Biochemist: What surface does this nanobody cover on PAI 1, the protease synthase and sporulation negative regulatory protein of Streptococcus mitis? Both chains are numbered sequentially, without an antibody scheme.

The target, possibly a single domain: MCYKNFKMHEEYIAGFLKVNWGSAQTERELEDAFEIQRLYVLQKFQGFGLGKQLFEFALELATKNSFSWAWLGVWEHNTKAQAFYNRYGFEKFSQHHFMVGQKVDTDWLLRKKLR

The starting nanobody: QVQLQESGGGLVAAGGSLRLSCAASGNLFIDSVLGWYRQAPGKERELVASINFDGITYYADSVKGRFTISRDNAKNTVYLAMASLKPEDTAVYYCAAGENHRNSPRLDSRGSKLYWGQGTQVTVSS

In silico complex, binder last:
Amino acid sequence: MCYKNFKMHEEYIAGFLKVNWGSAQTERELEDAFEIQRLYVLQKFQGFGLGKQLFEFALELATKNSFSWAWLGVWEHNTKAQAFYNRYGFEKFSQHHFMVGQKVDTDWLLRKKLR
Amino acid sequence: QVQLQESGGGLVAAGGSLRLSCAASGNLFIDSVLGWYRQAPGKERELVASINFDGITYYADSVKGRFTISRDNAKNTVYLAMASLKPEDTAVYYCAAGENHRNSPRLDSRGSKLYWGQGTQVTVSS
Repeated sequence: MCYKNFKMHEEYIAGFLKVNWGSAQTERELEDAFEIQRLYVLQKFQGFGLGKQLFEFALELATKNSFSWAWLGVWEHNTKAQAFYNRYGFEKFSQHHFMVGQKVDTDWLLRKKLR
Repeated sequence: QVQLQESGGGLVAAGGSLRLSCAASGNLFIDSVLGWYRQAPGKERELVASINFDGITYYADSVKGRFTISRDNAKNTVYLAMASLKPEDTAVYYCAAGENHRNSPRLDSRGSKLYWGQGTQVTVSS
């Protein structure tokens, strides 16, 4: 039986979620879209389903606010994150190239239709 | 108002080792990417190694296998362990910090604002 009770003089931050819409989005390839930009869970809190909870909260927020699309970028080599997003119906629709030194690096852009 | 404070540079014989450290302070986001650039005389500043908050790393081909980057998130400090040093590693090494982009270790001076340290000289003698 696992029960977590935080009696706090200071708040603990176990995870971080940043979402954007309108002009705040980091890419503007989709109309009427909701970006999930950052989703992190501190390593010591991983395995408690918090990442899934934060992601589902973001999708619920996008649906409640009637966006047509949810989208995100993911580094091309982060295959674990890609698999996670695919399970929620996100599919690659574009990519964005960057230079790191003299090497090309690539983010995949994934989207999910919400309505 | 980000401050990056470097230490550990110096003179070392070829084949030797050095360990650089850089403490970051100020209004830097906890999920920032940290790393090092270097600049040899007459050359452009180049990315050497970087590490994101989750510990995912990038290394330039010229240092891969010889240098190891690590970070202590509690101290917001990044380290570069340099081994098997060569004369071509001689440069001013700059600590750098940048915004986390898509959970990559990317630390790119184009398109994003980077914060820079003062630089520390590493000289590898033959």

Structural biologist: Mostly strands and adjoining loops, mixing the target's aromatic Tyr40, Trp75 and Phe98 with charged Arg38, Asp105 and Asp107. Every structure here is computed rather than measured, as is every gain, loss or tie in binding.

Biochemist: The binder's Asn100, in CDR3, has no steady target contact. Would Asn100→Gln make binding worse or better?

Structural biologist: Worse, by prediction, with no reliable pose for the mutant. The longer amide might disturb the loop, but the contacts don't say.

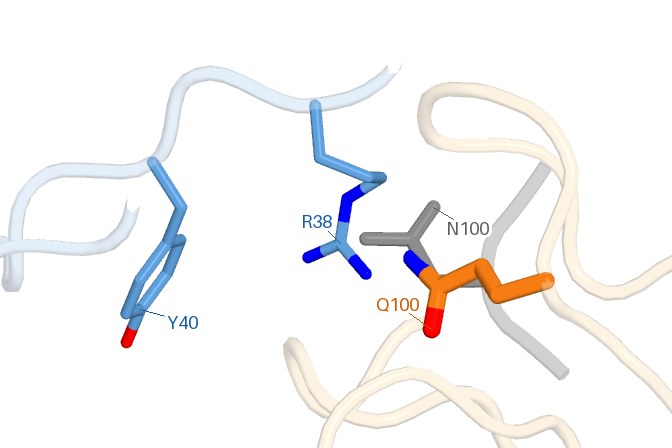
Asn100→Gln near target Arg38 and Tyr40, with the old side chain gray, the new one orange and target residues blue. These views use one predicted model apiece and draw its polar contacts as dashes; the text goes by what most predictions agree on, which may be fewer bonds.

Biochemist: Phe53 in CDR2 rests on target Leu42. Comment on whether Phe53→Tyr favours binding.

Structural biologist: It is predicted to, and this becomes the working design. The ring stays on Leu42 and gains a hydrogen bond to the target's Gln43 backbone, presumably through its added hydroxyl.

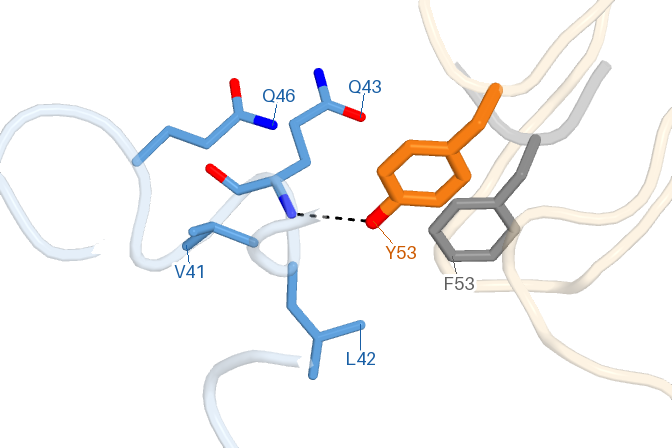
Phe53→Tyr with target Leu42, Gln43 and Gln46.

Biochemist: In CDR3, Arg102 pairs with target Glu27 and Asp107, hydrogen-bonds to Thr26 and the Trp75 backbone, and touches Gly73 and Val74. Arg110 has no steady partner. Does Arg102→Tyr + Arg110→Gly reduce binding?

Structural biologist: No, predicted binding holds, and the working design stays. Tyr102 keeps the packing and backbone bond but loses the salt bridges and Thr26 bond. Gly110 makes no lasting contact, while binder Asn103 gains a backbone bond to target Asn78. Those salt bridges look dispensable, at least in this combination.

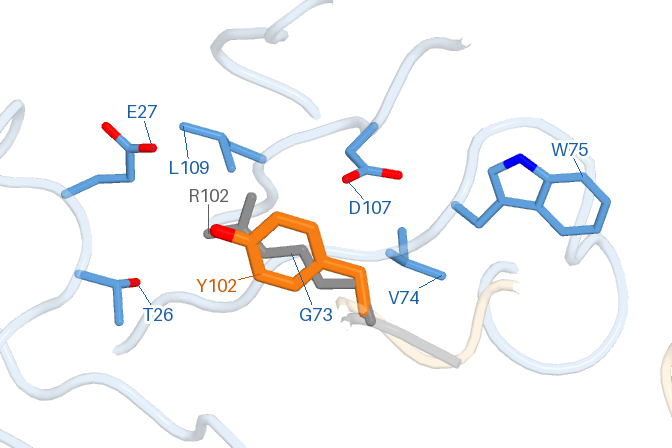
Arg102→Tyr with target Glu27, Gly73, Trp75 and Asp107.

Biochemist: With the same arginine contacts at stake, does Arg102→Trp bind more tightly or more loosely?

Structural biologist: Far more loosely, the prediction says, and no dependable pose emerges. The bulky indole may be hard to accommodate in this version of the binder.

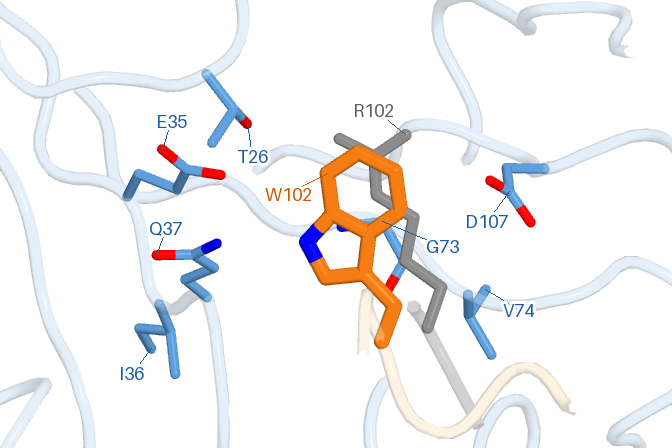
Arg102→Trp with target Glu35, Gln37, Gly73 and Asp107.

Biochemist: His101 in CDR3 currently lacks a steady contact. Would His101→Lys be worse or better?

Structural biologist: Worse, as modelled. Lysine finds no partner either, though binder Arg102 gains a salt bridge to target Glu35. The contacts don't explain the drop.

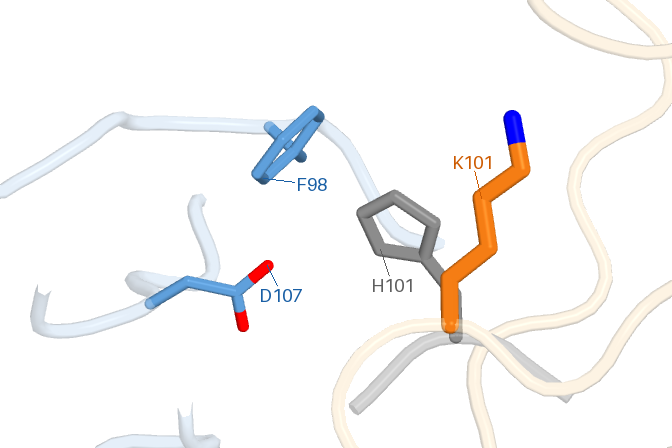
His101→Lys near target Phe98 and Asp107.

Biochemist: Ile30 in CDR1 lies against target Tyr40 and Leu42. Does Ile30→Phe favour or disfavour binding?

Structural biologist: Neither, computationally, so isoleucine stays. The ring keeps both contacts and reaches target Phe16, while binder Asn100 packs and hydrogen-bonds with Tyr40. Apparently either hydrophobic side chain serves this patch.

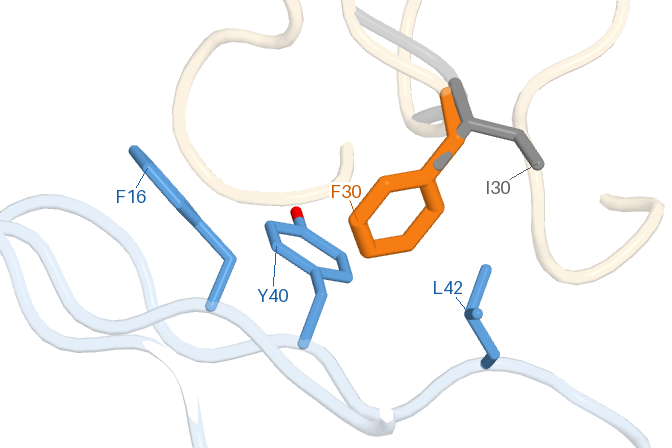
Ile30→Phe with target Phe16, Tyr40 and Leu42.

Biochemist: Ser104 in CDR3 touches target Trp75. Does Ser104→Asp reduce binding?

Structural biologist: Yes, the predicted loss is large, and the pose becomes uncertain. A carboxylate so near the target's Asp105 and Asp107 is probably repelled.

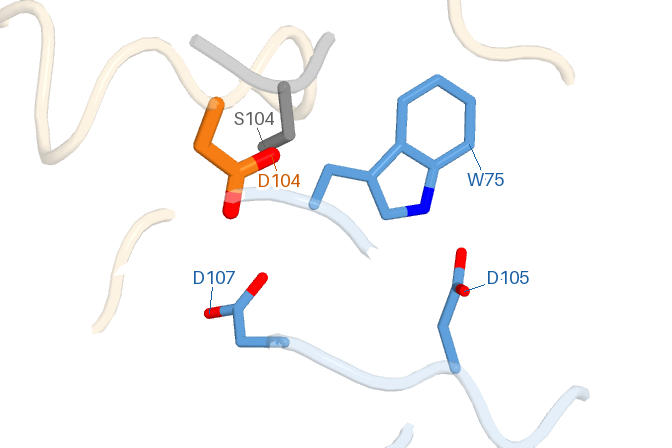
Ser104→Asp with target Trp75, Asp105 and Asp107.

Biochemist: Tyr58 in CDR2 now leans on target Lys103. Is the Tyr58→Lys mutant tighter or looser?

Structural biologist: Much looser in the prediction, without a trustworthy pose. It likely suffers both from losing the ring's packing and from setting one positive charge beside another.

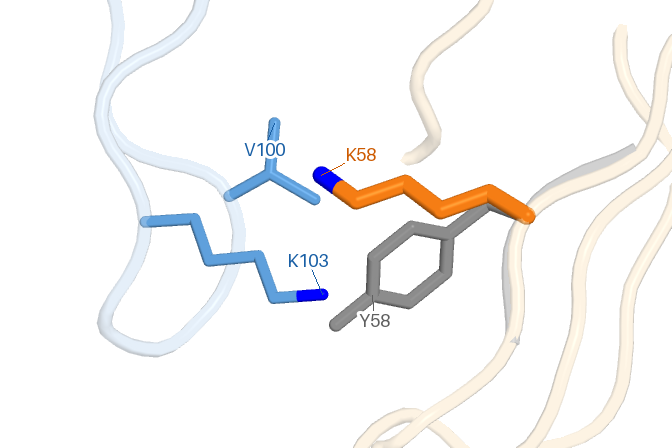
Tyr58→Lys laid onto the earlier design's pose, with target Val100 and Lys103.

Biochemist: Back to Arg102, with its salt bridges to target Glu27 and Asp107. Would Arg102→Thr be worse or better?

Structural biologist: Better, by prediction, and it becomes the working design. Threonine keeps the packing and backbone bond, adds packing on target Trp75, and hydrogen-bonds to Asp107. Binder His101 engages target Gln37 and Arg38, and binder Ser104 bonds to target Asp105, although the bonds from binder Tyr53 and Asn73 to target Gln43 disappear. A shorter side chain may let the loop settle differently.

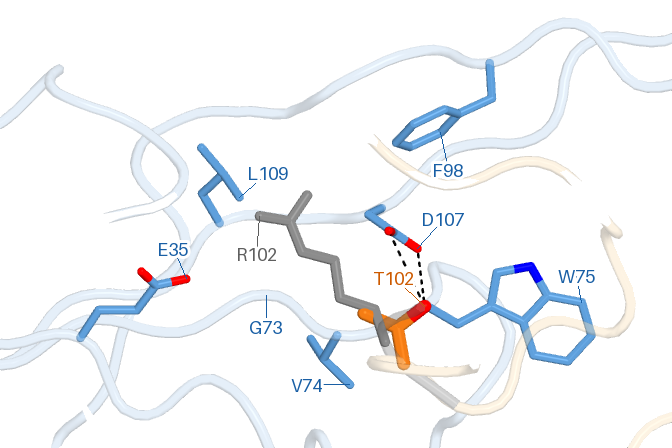
Arg102→Thr with target Gly73, Val74, Trp75 and Asp107.

Biochemist: That threonine sits against target Gly73, Val74, Trp75 and Asp107, while Phe29 in CDR1 contacts target Phe16 and Arg38. Comment on Phe29→Ala + Thr102→Trp.

Structural biologist: The pair favours predicted binding, and both edits enter the working design. Ala29 only grazes Arg38. Trp102 nestles among target Glu27, Gln37, Trp71, Gly73, Asp107 and Leu109, hydrogen-bonds to Glu35, and pairs backbones with Gln37. Binder Tyr53 regains its bond and Tyr58 packs on target Trp75 and Asp105, while binder Ser104 loses its contacts.

This mutant differs from the earlier tryptophan mutant only by Ala29, so removing that ring may let CDR3 seat the indole. Whether alanine helps without tryptophan is unknown.

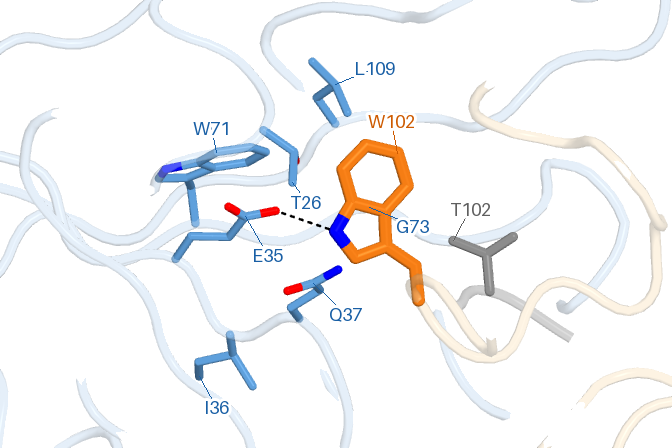
Thr102→Trp with target Glu35, Gln37, Trp71 and Leu109.

Biochemist: Glu99 in CDR3 just brushes target Gln37 and Arg38. Does Glu99→Arg reduce binding?

Structural biologist: Yes, sharply, in the calculation, which finds no convincing pose. Reversing the charge near Arg38 may be costly in this setting.

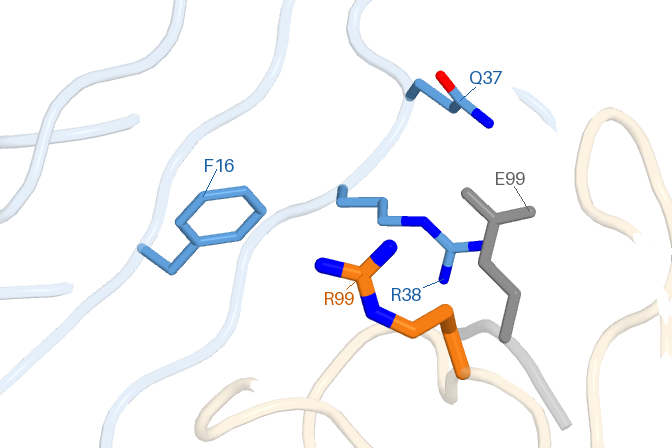
Glu99→Arg near target Phe16, Gln37 and Arg38.

Biochemist: Ser109 in CDR3 sits against target Phe98. Is Ser109→Tyr tighter or looser?

Structural biologist: Predicted to be far looser, with the binder's placement unclear. There is probably too little room for a ring.

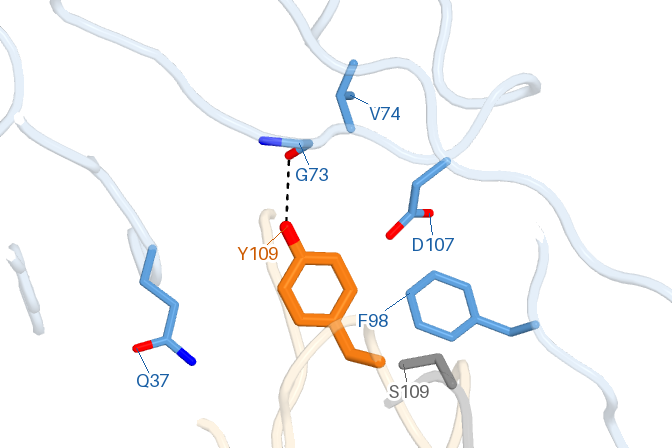
Ser109→Tyr with target Gly73, Phe98 and Asp107.

Biochemist: Ile56 in CDR2 contacts target Trp75. Would Ile56→Leu make binding worse or better?

Structural biologist: Better, as computed, so leucine joins the working design. It keeps Trp75 and reaches target Asn78, while binder Asn100 settles against target Arg38. Branching farther from the backbone may suit this surface.

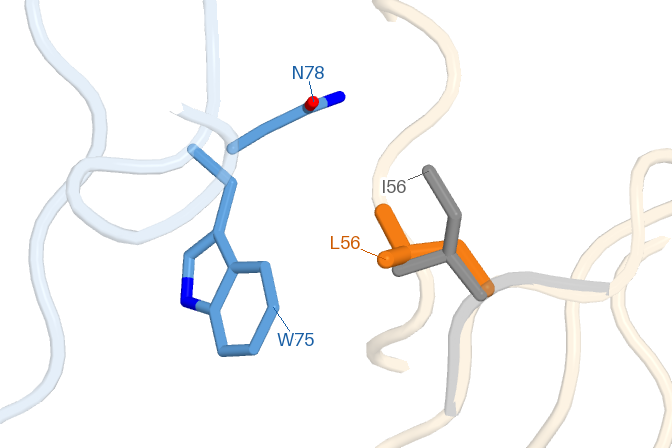
Ile56→Leu with target Trp75 and Asn78.

Biochemist: His101 now hydrogen-bonds to target Thr26 and packs against it and Gln37. Does His101→Lys favour binding here?

Structural biologist: It strongly disfavours predicted binding. Lysine gains a salt bridge to target Glu27, and binder Arg106 reaches target Val100, but histidine's contacts go. So do the binder's Trp102 backbone bond to Gln37, its Asp54 bond to target Gln46 and its Asn100 packing. The new charge pair seemingly cannot repay those losses.

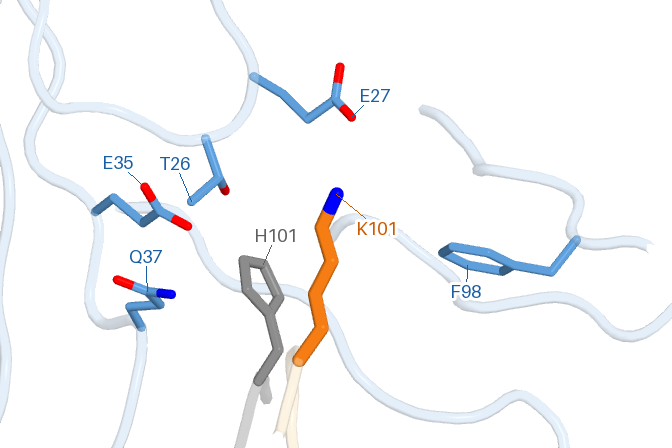
His101→Lys with target Thr26, Glu27 and Gln37.

Biochemist: Ser112 in CDR3 has no steady target contact. Does Ser112→Thr reduce binding?

Structural biologist: No, modelled binding holds, and serine stays. Threonine also sits clear of the target, which probably explains the tie, though binder Asn100 slips off target Arg38.

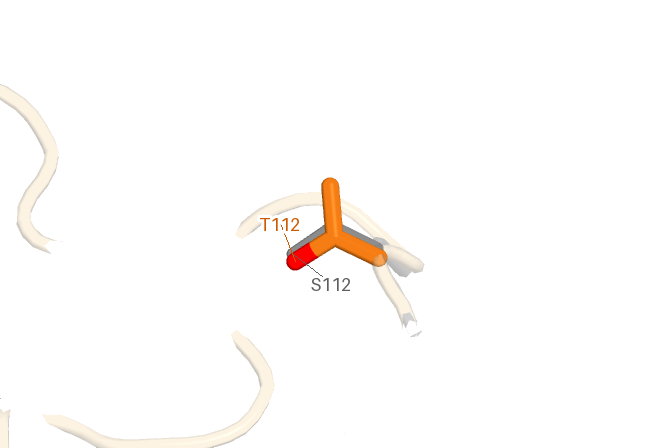
Ser112→Thr, with no target residue close enough to draw.

Biochemist: Arg110 now pairs with target Glu27, hydrogen-bonds to His96 and the Thr26 backbone, and lies on Phe98. Is Arg110→His tighter or looser?

Structural biologist: Neither; it is expected to bind about as well, so arginine remains. Histidine keeps only the Phe98 packing, suggesting that the polar links add little net benefit.

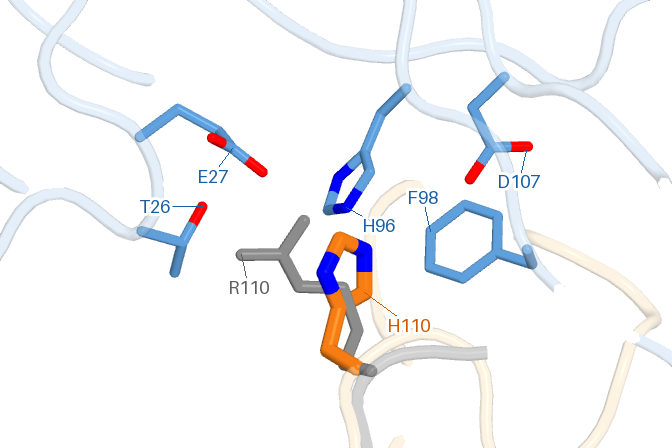
Arg110→His with target Thr26, Glu27, His96 and Phe98.

Biochemist: Glu99 skims target Lys18, Gln37 and Arg38, and His101 holds target Thr26 and Gln37. Would Glu99→Arg + His101→Lys be worse or better?

Structural biologist: Neither, by prediction, and the working design stands, although each edit alone was harmful. Arg99 packs on Arg38 despite their like charges. Lys101 touches Thr26, pairs with target Glu27 and makes a backbone bond to Gln37. Binder Asn100 trades its Arg38 packing for a backbone bond, and Trp102 adds target Thr26 and His96, while binder Asp54 and Tyr58 each lose a contact. The loop may rearrange to compensate, so these effects don't simply add.

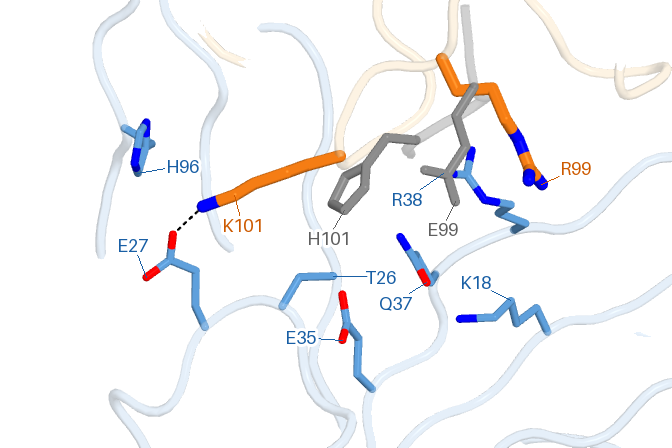
Glu99→Arg + His101→Lys with target Thr26, Glu27, Gln37 and Arg38.

Biochemist: Which design is best overall?

Structural biologist: The one carrying Phe29→Ala + Phe53→Tyr + Ile56→Leu + Arg102→Trp. Its predicted binding is far better than the start's, and its interface is modelled with confidence.

Its sequence: QVQLQESGGGLVAAGGSLRLSCAASGNLAIDSVLGWYRQAPGKERELVASINYDGLTYYADSVKGRFTISRDNAKNTVYLAMASLKPEDTAVYYCAAGENHWNSPRLDSRGSKLYWGQGTQVTVSS

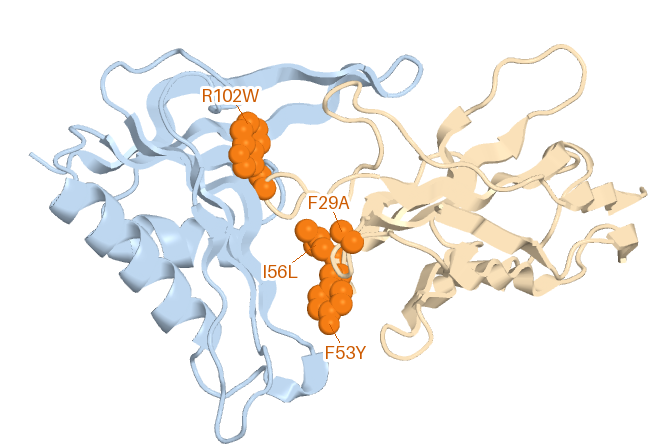
The whole final complex, target pale blue and binder pale orange, with side chains that differ from the start as orange spheres.

Biochemist: What does this target want from a binder?

Structural biologist: The predictions favour tryptophan at binder position 102, between target Gln37, Trp71 and Leu109, provided alanine accompanies it at 29; with Phe29, threonine does best among those tried. They favour Tyr53 and a hydrophobic residue at 30 against target Tyr40 and Leu42, and Leu56 and Tyr58 against target Trp75. The binder's Asp31, Asp61 and Arg106 form modelled salt bridges with target Arg38, Lys103 and the Asp105 and Asp107 pair respectively, though none was varied.

On the binder, they argue against an acid at 104, lysine at 58, a bulky ring at 109, glutamine at 100, and either Arg99 or Lys101 alone. Close packing and well-placed hydrogen bonds appear to matter more here than additional salt bridges.